Researcher: The target is an RNA 2',3'-cyclic phosphodiesterase from Bacillota, and the site is a surface made mostly of strands and loops.

Target sequence: MRVFIAIELEEEVKKKVEKIQKKLKSYAQKGKFTDPGNFHLTLRFIGEVGEAEIKSIKNAIEKTATKEGFFELVMDQVGSFPKKNKEIVWVGVKGELDRLQNLYKDLEDALEGEGFLKEGRQYNPHITLGREIVLNRPLPSIQEEIKVMESILSVQKISLMESVRINGKLVYRPIYVKSLRV

Starting minibinder, 94 residues: MKVDLEEVARMDAADLKARFGGVDELDGLPLFDWVERQYYEALATYENSSDPEERERARKLKDFFEWAMDEIDENNFPSTPQFLQQLARFLRRQ

Backbone model:
């Protein structure tokens, strides 16, 4: 079973992200665009796991959730990570980033206690819109057309997400969900 | 740094951290480009081999690396030892 740990987005937030993605598509010559049902904010990539690892990951999620309370993020503007002649294009987040960074650090510490190696790189939170994107104009030149309206992202839970292919289509679904502290 | 999948499959977390901690390139490639190479090598073997056992091993590798390219691009890309730990777990289950 293939898994990762994420903050799920409310349906209203996913609809707003989808609107931004549709605008982005009008400036794209090519790309692999994230299915709107799959939009999320990743906390940690895991990978292929069995029942023993699933139990260990659930323990880490529970330990993390008892340390962190609810907080809010705000959708930020569109950015990209260049990869040769293609881009990964995403929506950024702002707001209580110190709380998000603490949540990430606590999760990494808890996972290390369960035998999962820590991420040694900077955590760069984002909501991926697509990858292998080739734009017909530079991203800065279209920022006003794809301007993101500020929307609140309520962070109240963390989810263990399963990656499955159903009829060739990639579907992300929660298999374990834990509420943060009130 | 040069990578041998059979060696990786035998490494625990401490071995991977000691050997690959801070490593930015595998076989002269950044991690994502290395993963992409592994995918295409496995795909070529899967498409061209007449040995059923070799084809099945290649199919499993192809599916793992295809997943890694698809999932990691949409999620934060892991560090080298973090990724190799997942690959090692996968290889030991095959």
């Amino acid at each position: 079973m293939r898994v990762f740990i994420a903050i799920e987005l409310e349906e209203e937030v996913k609809k707003k992200v989808e609107k931004i993605q549709k605008k982005l598509k009008s400036y794209a010559q090519k790309g692999k665009f994230t299915d709107p049902g799959n939009f999320h904010l990743t906390l940690r990539f895991i990978g292929e796991v069995g029942e023993a690892e699933i139990k260990s990951i659930k323990n880490a999620i529970e330990k993390t959730a008892t340390k962190e309370g609810f907080f809010e993020l705000v959708m930020d503007q569109v950015g990209s990570f260049p990869k040769k002649n293609k881009e990964i294009v995403w929506v950024g987040v702002k707001g209580e980033l110190d709380r998000l960074q603490n949540l990430y650090k606590d999760l990494e510490d808890a996972l290390e206690g369960e035998g999962f190696l820590k991420e040694g790189r900077q955590y760069n939170p984002h909501i991926t819109l697509g990858r292998e994107i080739v734009l017909n104009r530079p991203l800065p030149s279209i920022q006003e057309e794809i301007k993101v309206m500020e929307s609140i992202l309520s962070v109240q839970k963390i989810s263990l997400m399963e990656s499955v292919r159903i009829n060739g289509k990639l579907v992300y679904r929660p298999i374990y969900v834990k509420s943060l502290r009130v | 740094m040069k990578v041998d999948l059979e060696e990786v499959a035998r490494m625990d977390a401490a071995d991977l951290k000691a050997r690959f901690g801070g490593v930015d390139e595998l076989d002269g490639l950044p991690l994502f480009d290395w993963v992409e190479r592994q995918y295409y090598e496995a795909l070529a073997t899967y498409e061209n081999s007449s040995d059923p056992e070799e084809r099945e091993r290649a199919r499993k590798l192809k599916d793992f690396f295809e997943w890694a390219m698809d999932e990691i691009d949409e999620n934060n890309f892991p560090s080298t030892p973090q990724f190799l730990q997942q690959l090692a777990r996968f290889l030991r289950r095959q």

Modeller: The structures and binding changes are all computed predictions, not measurements. The binder engages mainly through helices 4 and 5 and the loop between them.

Researcher: Binder E71, in helix 4, hydrogen-bonds to target S163 and Y172. True or false: E71M strengthens binding.

Modeller: False; predicted binding is essentially unchanged. Methionine lies against target F4, F45 and Y172, so nonpolar contact may offset the lost bonds. The starting design remains the running best.

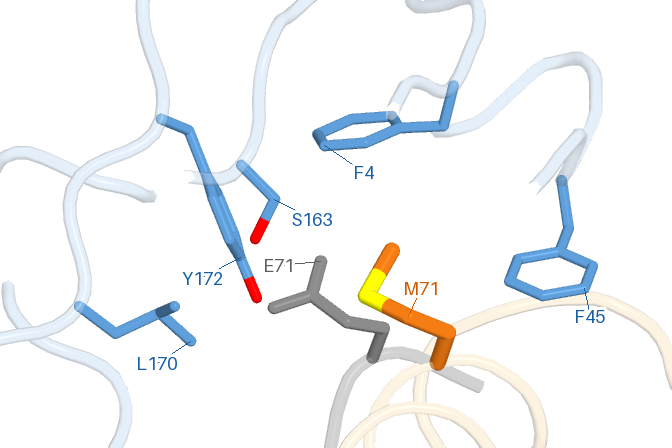
E71M near target F4, F45, S163 and Y172, with the old side chain gray, the new one orange and target residues blue. The close-ups each come from a single predicted structure, whose polar contacts are dashed; the text goes by what most predictions agree on, which may be fewer bonds.

Researcher: Binder E74, in helix 4, hydrogen-bonds to target Y172 and, through its backbone, T128. Is E74N a downgrade from the running best?

Modeller: No, it is predicted to be a lateral move, and is not kept. Asparagine retains the bond to target T128, which needs no particular side chain.

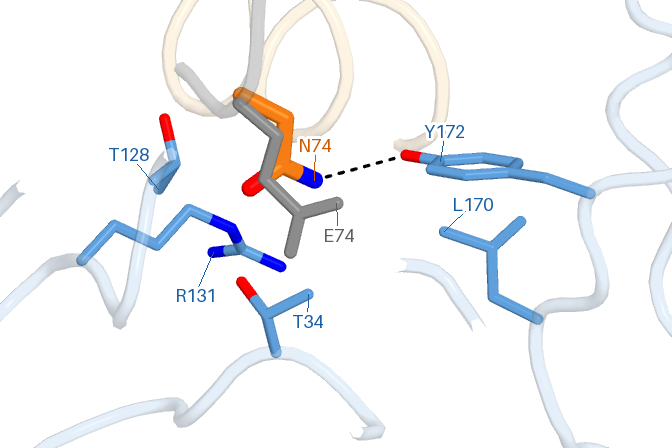
E74N near target T128 and Y172.

Researcher: Binder R93, in helix 5, forms a salt bridge with target E53. Does R93N push affinity up or down?

Modeller: Down, in the prediction, so arginine stays. Asparagine is shorter and uncharged, which may matter, but this candidate's placement is too uncertain to describe its contacts.

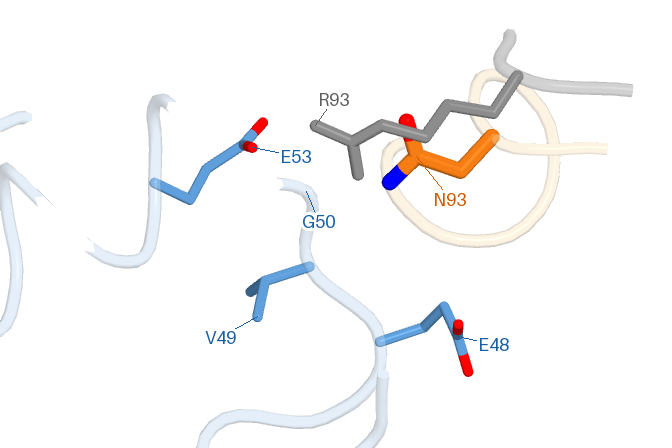
R93N near target E48 and E53.

Researcher: How does E71Q, changing the binder glutamate bonded to target S163 and Y172, affect recognition?

Modeller: Predicted recognition looks essentially the same, and glutamate stays. Glutamine bonds to target Y172 and touches F45, suggesting the charge is dispensable in this design.

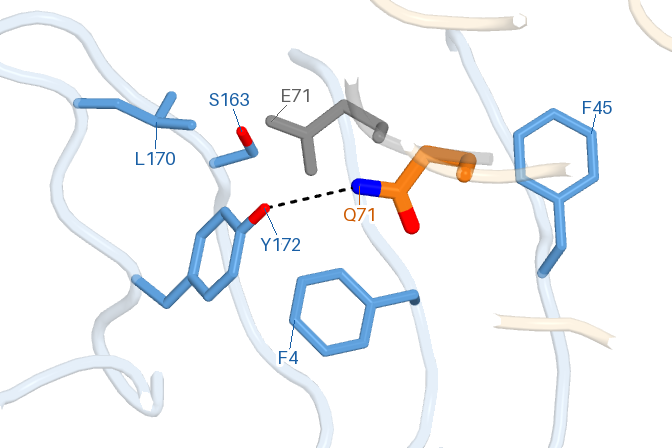
E71Q near target F45, S163 and Y172.

Researcher: Binder F64, in helix 4, only grazes target R2. Evaluate F64Y: better binder, worse binder, or equivalent?

Modeller: A far better binder, as modelled, and the new running best. Tyrosine also just brushes target R2, so its own contacts don't explain the gain. Elsewhere, binder D70, N76 and P78 gain contacts with target L170, H126 and R121 respectively, while binder R93 loses its bridge to target E53.

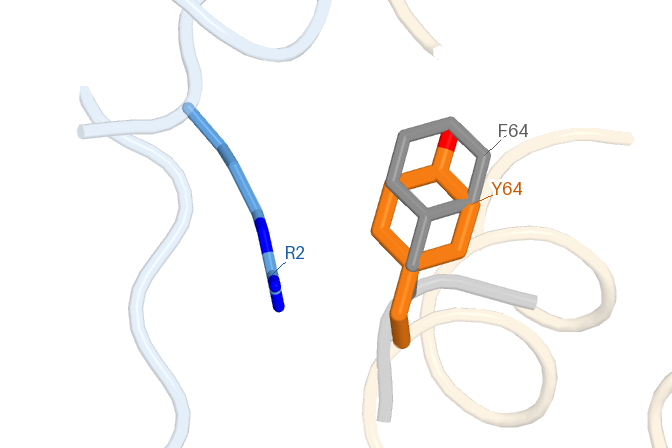
F64Y near target R2.

Researcher: Binder E71 now rests against target F45 and Y172 while bonding to S163 and Y172. Does E71L favour or disfavour binding?

Modeller: It strongly disfavours predicted binding and is dropped. Leucine touches target F4, F45 and Y172, but makes no hydrogen bonds there, and the binder shifts position. Nonpolar contact appears a poor substitute in this design.

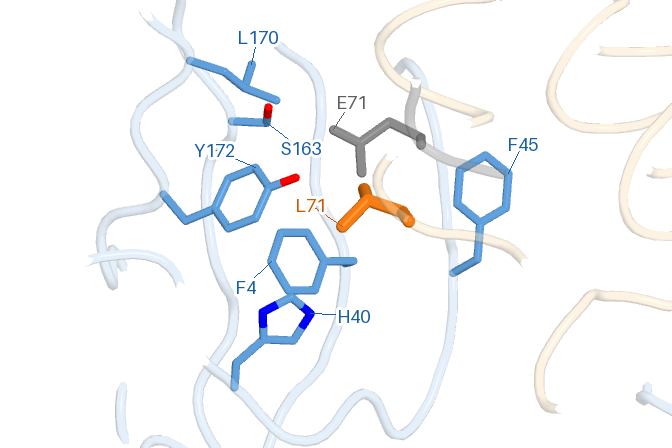
E71L near target F4, F45, S163 and Y172.

Researcher: True or false: with F64Y in place, E71M, replacing that same hydrogen-bonded glutamate, strengthens binding.

Modeller: False; predicted binding gets weaker, so glutamate stays. Methionine meets the same aromatic residues as leucine, and binder N75 loses its bond to target H40. Since this edit is neutral in the starting design, the value of glutamate's bonds seems to depend on the surrounding interface.

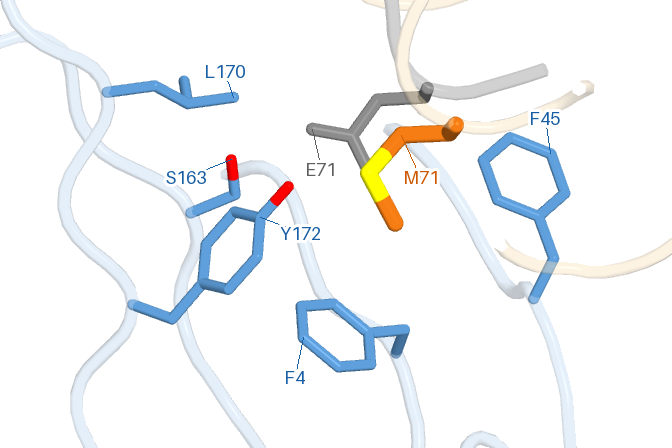
E71M near target F4, F45, S163 and Y172.

Researcher: Binder Q82, in helix 5, touches target L117, K118 and E119 and bonds to the L117 backbone. Should Q82V be considered a downgrade?

Modeller: No, a predicted upgrade, and it joins F64Y in the running best. Valine sits against target R44, L117 and E119. A compact nonpolar group may fit the leucine and the carbon stems of the charged residues well enough to outweigh the lost bond.

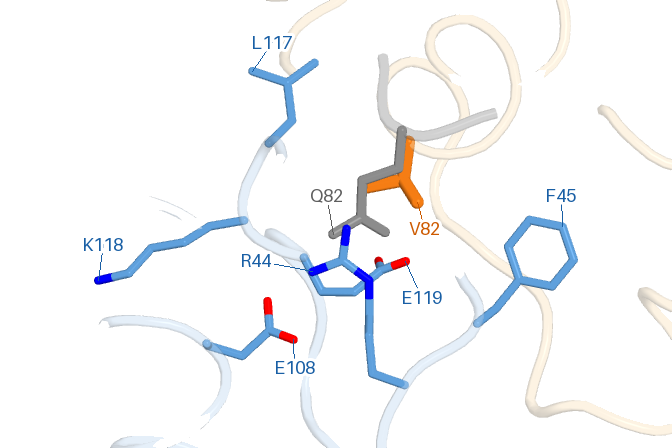
Q82V near target R44, L117, K118 and E119.

Researcher: Binder E71 still bonds to target S163 and Y172. Which way does E71P push affinity?

Modeller: Sharply down, by prediction, so it is not kept. Proline touches only target F45, and binder N76, P78 and Q86 each lose some packing. Besides removing glutamate's bonds, proline lacks a backbone amide hydrogen and probably disturbs helix 4.

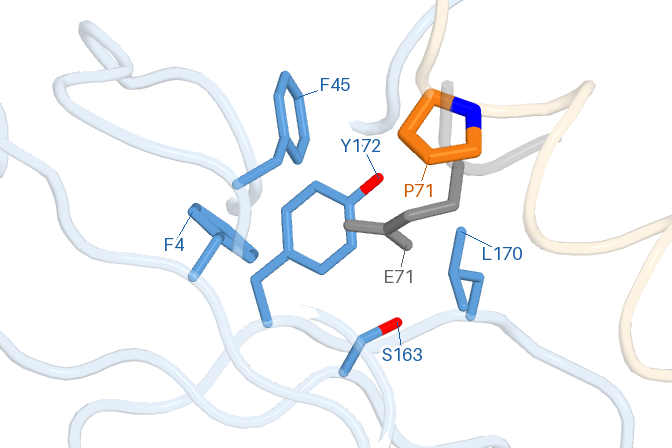
E71P near target F45, S163 and Y172.

Researcher: Binder F32, in helix 3, leans on target K83. What does F32Y do to recognition?

Modeller: Modelled recognition looks essentially the same, and the running best stands. Tyrosine keeps that contact, with no evident partner for its hydroxyl. A new salt bridge from binder E66 to target R165 brings no clear benefit.

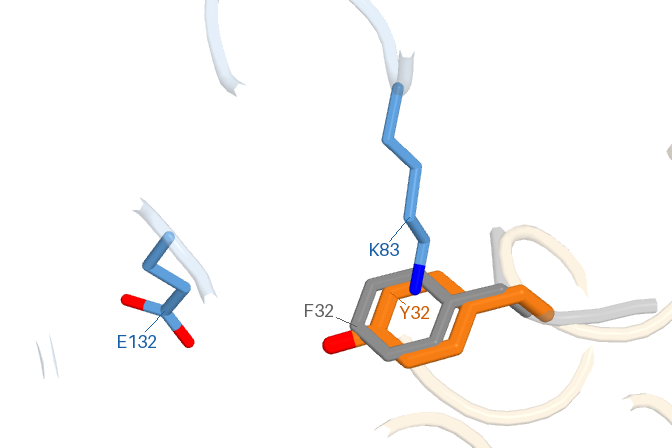
F32Y near target K83 and E132.

Researcher: Binder E74 now hydrogen-bonds to target T34 and pairs with R131. Is the E74D candidate better, worse or equivalent?

Modeller: Equivalent in the prediction, so it is set aside. Aspartate keeps the salt bridge to target R131 and bonds to Y172 and, through its backbone, T128. The shorter acid seems to trade one polar arrangement for another.

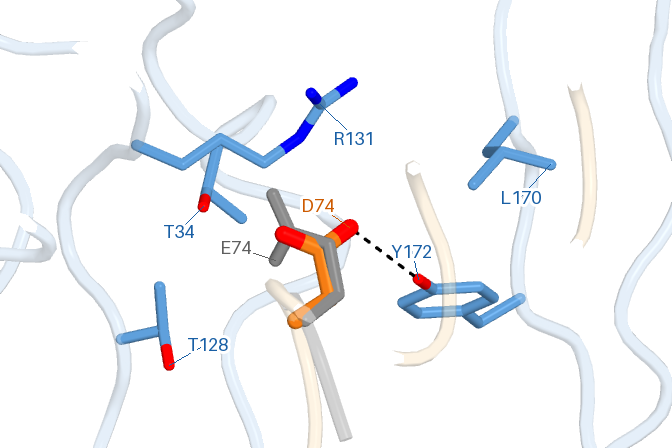
E74D near target T34, T128, R131 and Y172.

Researcher: Binder Q86, in helix 5, lies along target F45, I46 and G47 and bonds to the E48 backbone. Comment on whether Q86S favours or disfavours binding.

Modeller: It favours predicted binding and is carried forward with F64Y+Q82V. Serine keeps that bond and still touches target F45 and G47, while binder R89 gains a bond to the target I46 backbone, and binder P78 one to target R121. A smaller side chain may let the helix settle more comfortably against this strand.

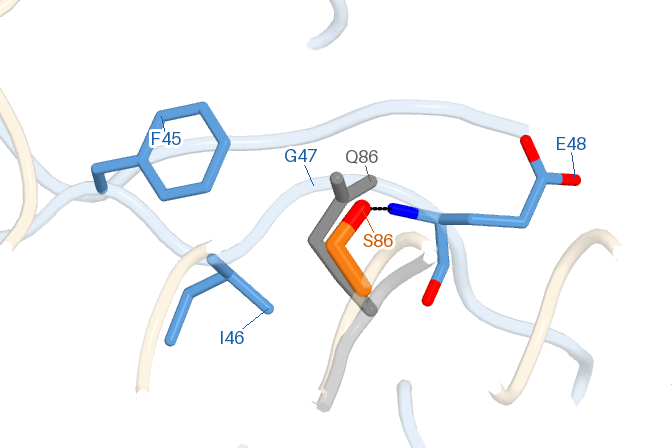
Q86S near target F45, I46, G47 and E48.

Researcher: Binder K17, in helix 2, touches target L117. True or false: K17R strengthens binding.

Modeller: False; computed binding is essentially unchanged, and lysine stays. Arginine touches the same leucine, presumably offering a similar carbon stem.

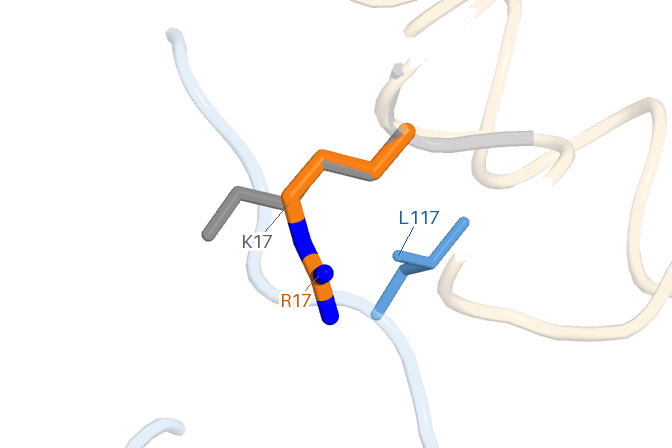
K17R near target L117.

Researcher: Binder V82 sits against target R44, L117 and E119. Is V82F a downgrade from the running best?

Modeller: Yes, a large predicted downgrade, so valine stays. Phenylalanine keeps those neighbours and adds target K118, but binder F83 loses contact with target F45. The ring is probably too bulky, consistent with valine also outranking the longer glutamine.

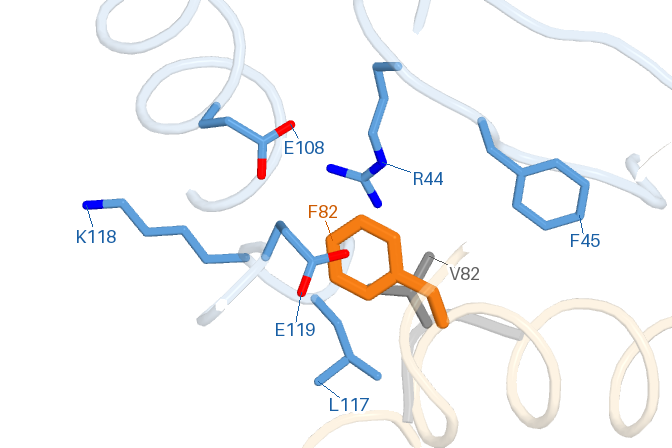
V82F near target R44, F45, L117, K118 and E119.

Researcher: Does F32E, replacing the binder ring that leans on target K83, move affinity up or down?

Modeller: Neither direction, the prediction suggests, and it is not kept. Glutamate forms a salt bridge with that lysine, perhaps worth about as much as the packing it replaces.

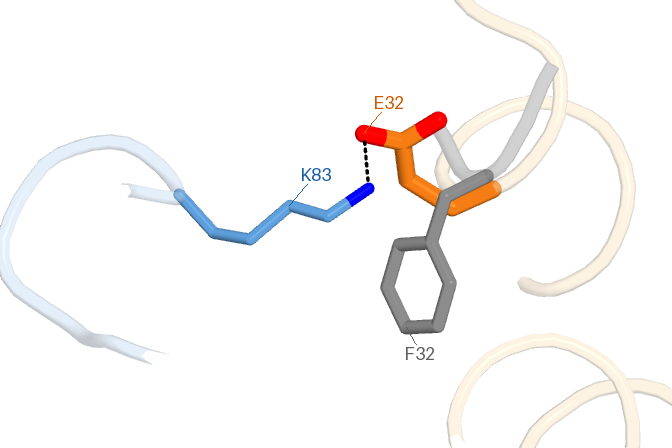
F32E near target K83.

Researcher: Binder F83, in helix 5, contacts target F45. Help me understand the effect of F83I on recognition.

Modeller: Recognition is expected to be much the same, so phenylalanine stays. Isoleucine also reaches target F45, suggesting that this contact needs no aromatic ring from the binder.

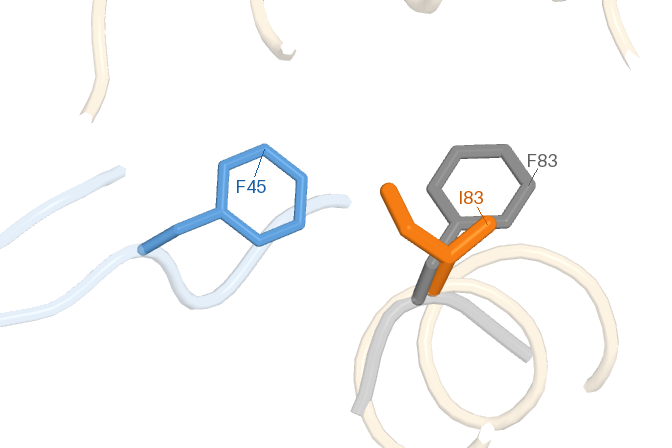
F83I near target F45.

Researcher: Evaluate F32R, again replacing the binder ring against target K83: better, worse or equivalent?

Modeller: Equivalent, as computed, leaving the running best unchanged. Arginine touches target K83, bringing like charges together, but also forms a salt bridge with target E132. The effects may cancel.

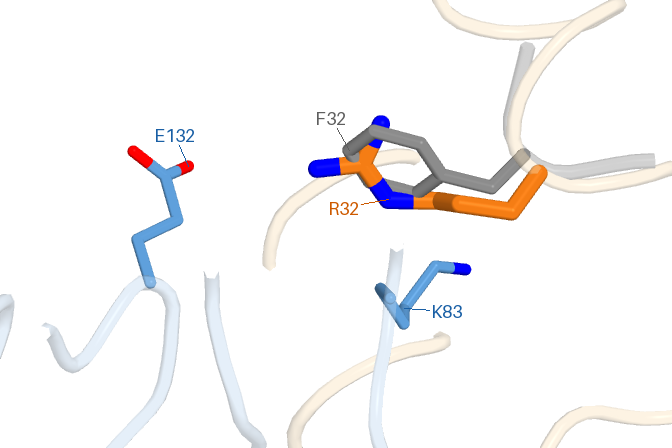
F32R near target K83 and E132.

Researcher: Binder R93 now lies against target E48 in a salt bridge. Does R93Y favour or disfavour binding?

Modeller: It does neither in the prediction, and arginine stays. Tyrosine contacts target V49, G50 and E53 and hydrogen-bonds to E53. Given the poorer result with asparagine in the starting design, reach may matter more than charge.

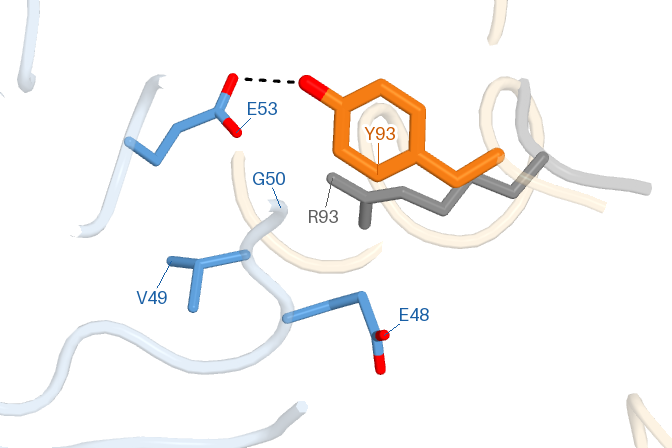
R93Y near target E48, V49, G50 and E53.

Researcher: Which candidate is best overall?

Modeller: F64Y+Q82V+Q86S, which is predicted to bind far better than the start and has a confidently modelled interface.

Its sequence: MKVDLEEVARMDAADLKARFGGVDELDGLPLFDWVERQYYEALATYENSSDPEERERARKLKDYFEWAMDEIDENNFPSTPVFLQSLARFLRRQ

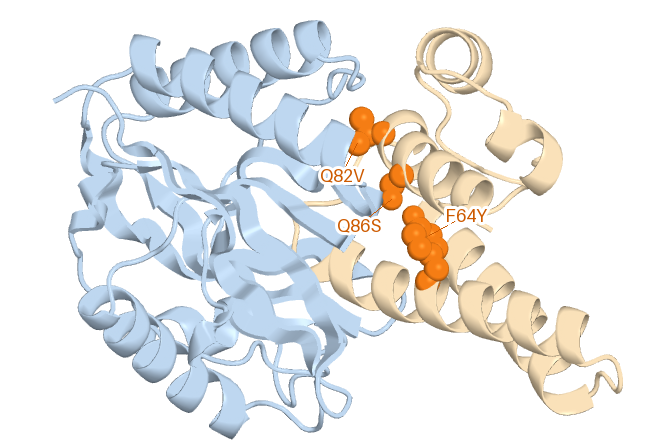
The whole final complex, with the target pale blue, the binder pale orange and the side chains of F64Y+Q82V+Q86S as orange spheres.

Researcher: What does this target want from a binder?

Modeller: The predictions favour nonpolar cover for target F45 and L117, bordered by polar contacts. Binder W67, P78 and F83 cover target F45, while the acids at binder 70, 73 and 74 face the target's basic K83, R131 and R165. Binder N75 bonds to target H40 and T42. Several of these roles rest on the modelled structure alone.

In binder helix 4, the predictions favour tyrosine over phenylalanine at 64, for unclear reasons, and a hydrogen-bonding side chain such as glutamate at 71, facing target S163 and Y172. In helix 5, they favour compact, nonpolar valine at 82, small, polar serine at 86, and a long side chain with a polar tip at 93. Binder positions 17, 32, 74 and 83 accept the alternatives tried without clear gain.

They argue against proline at binder 71, leucine or methionine there once Y64 is present, a bulky ring at 82 and, with less structural support, short asparagine at 93.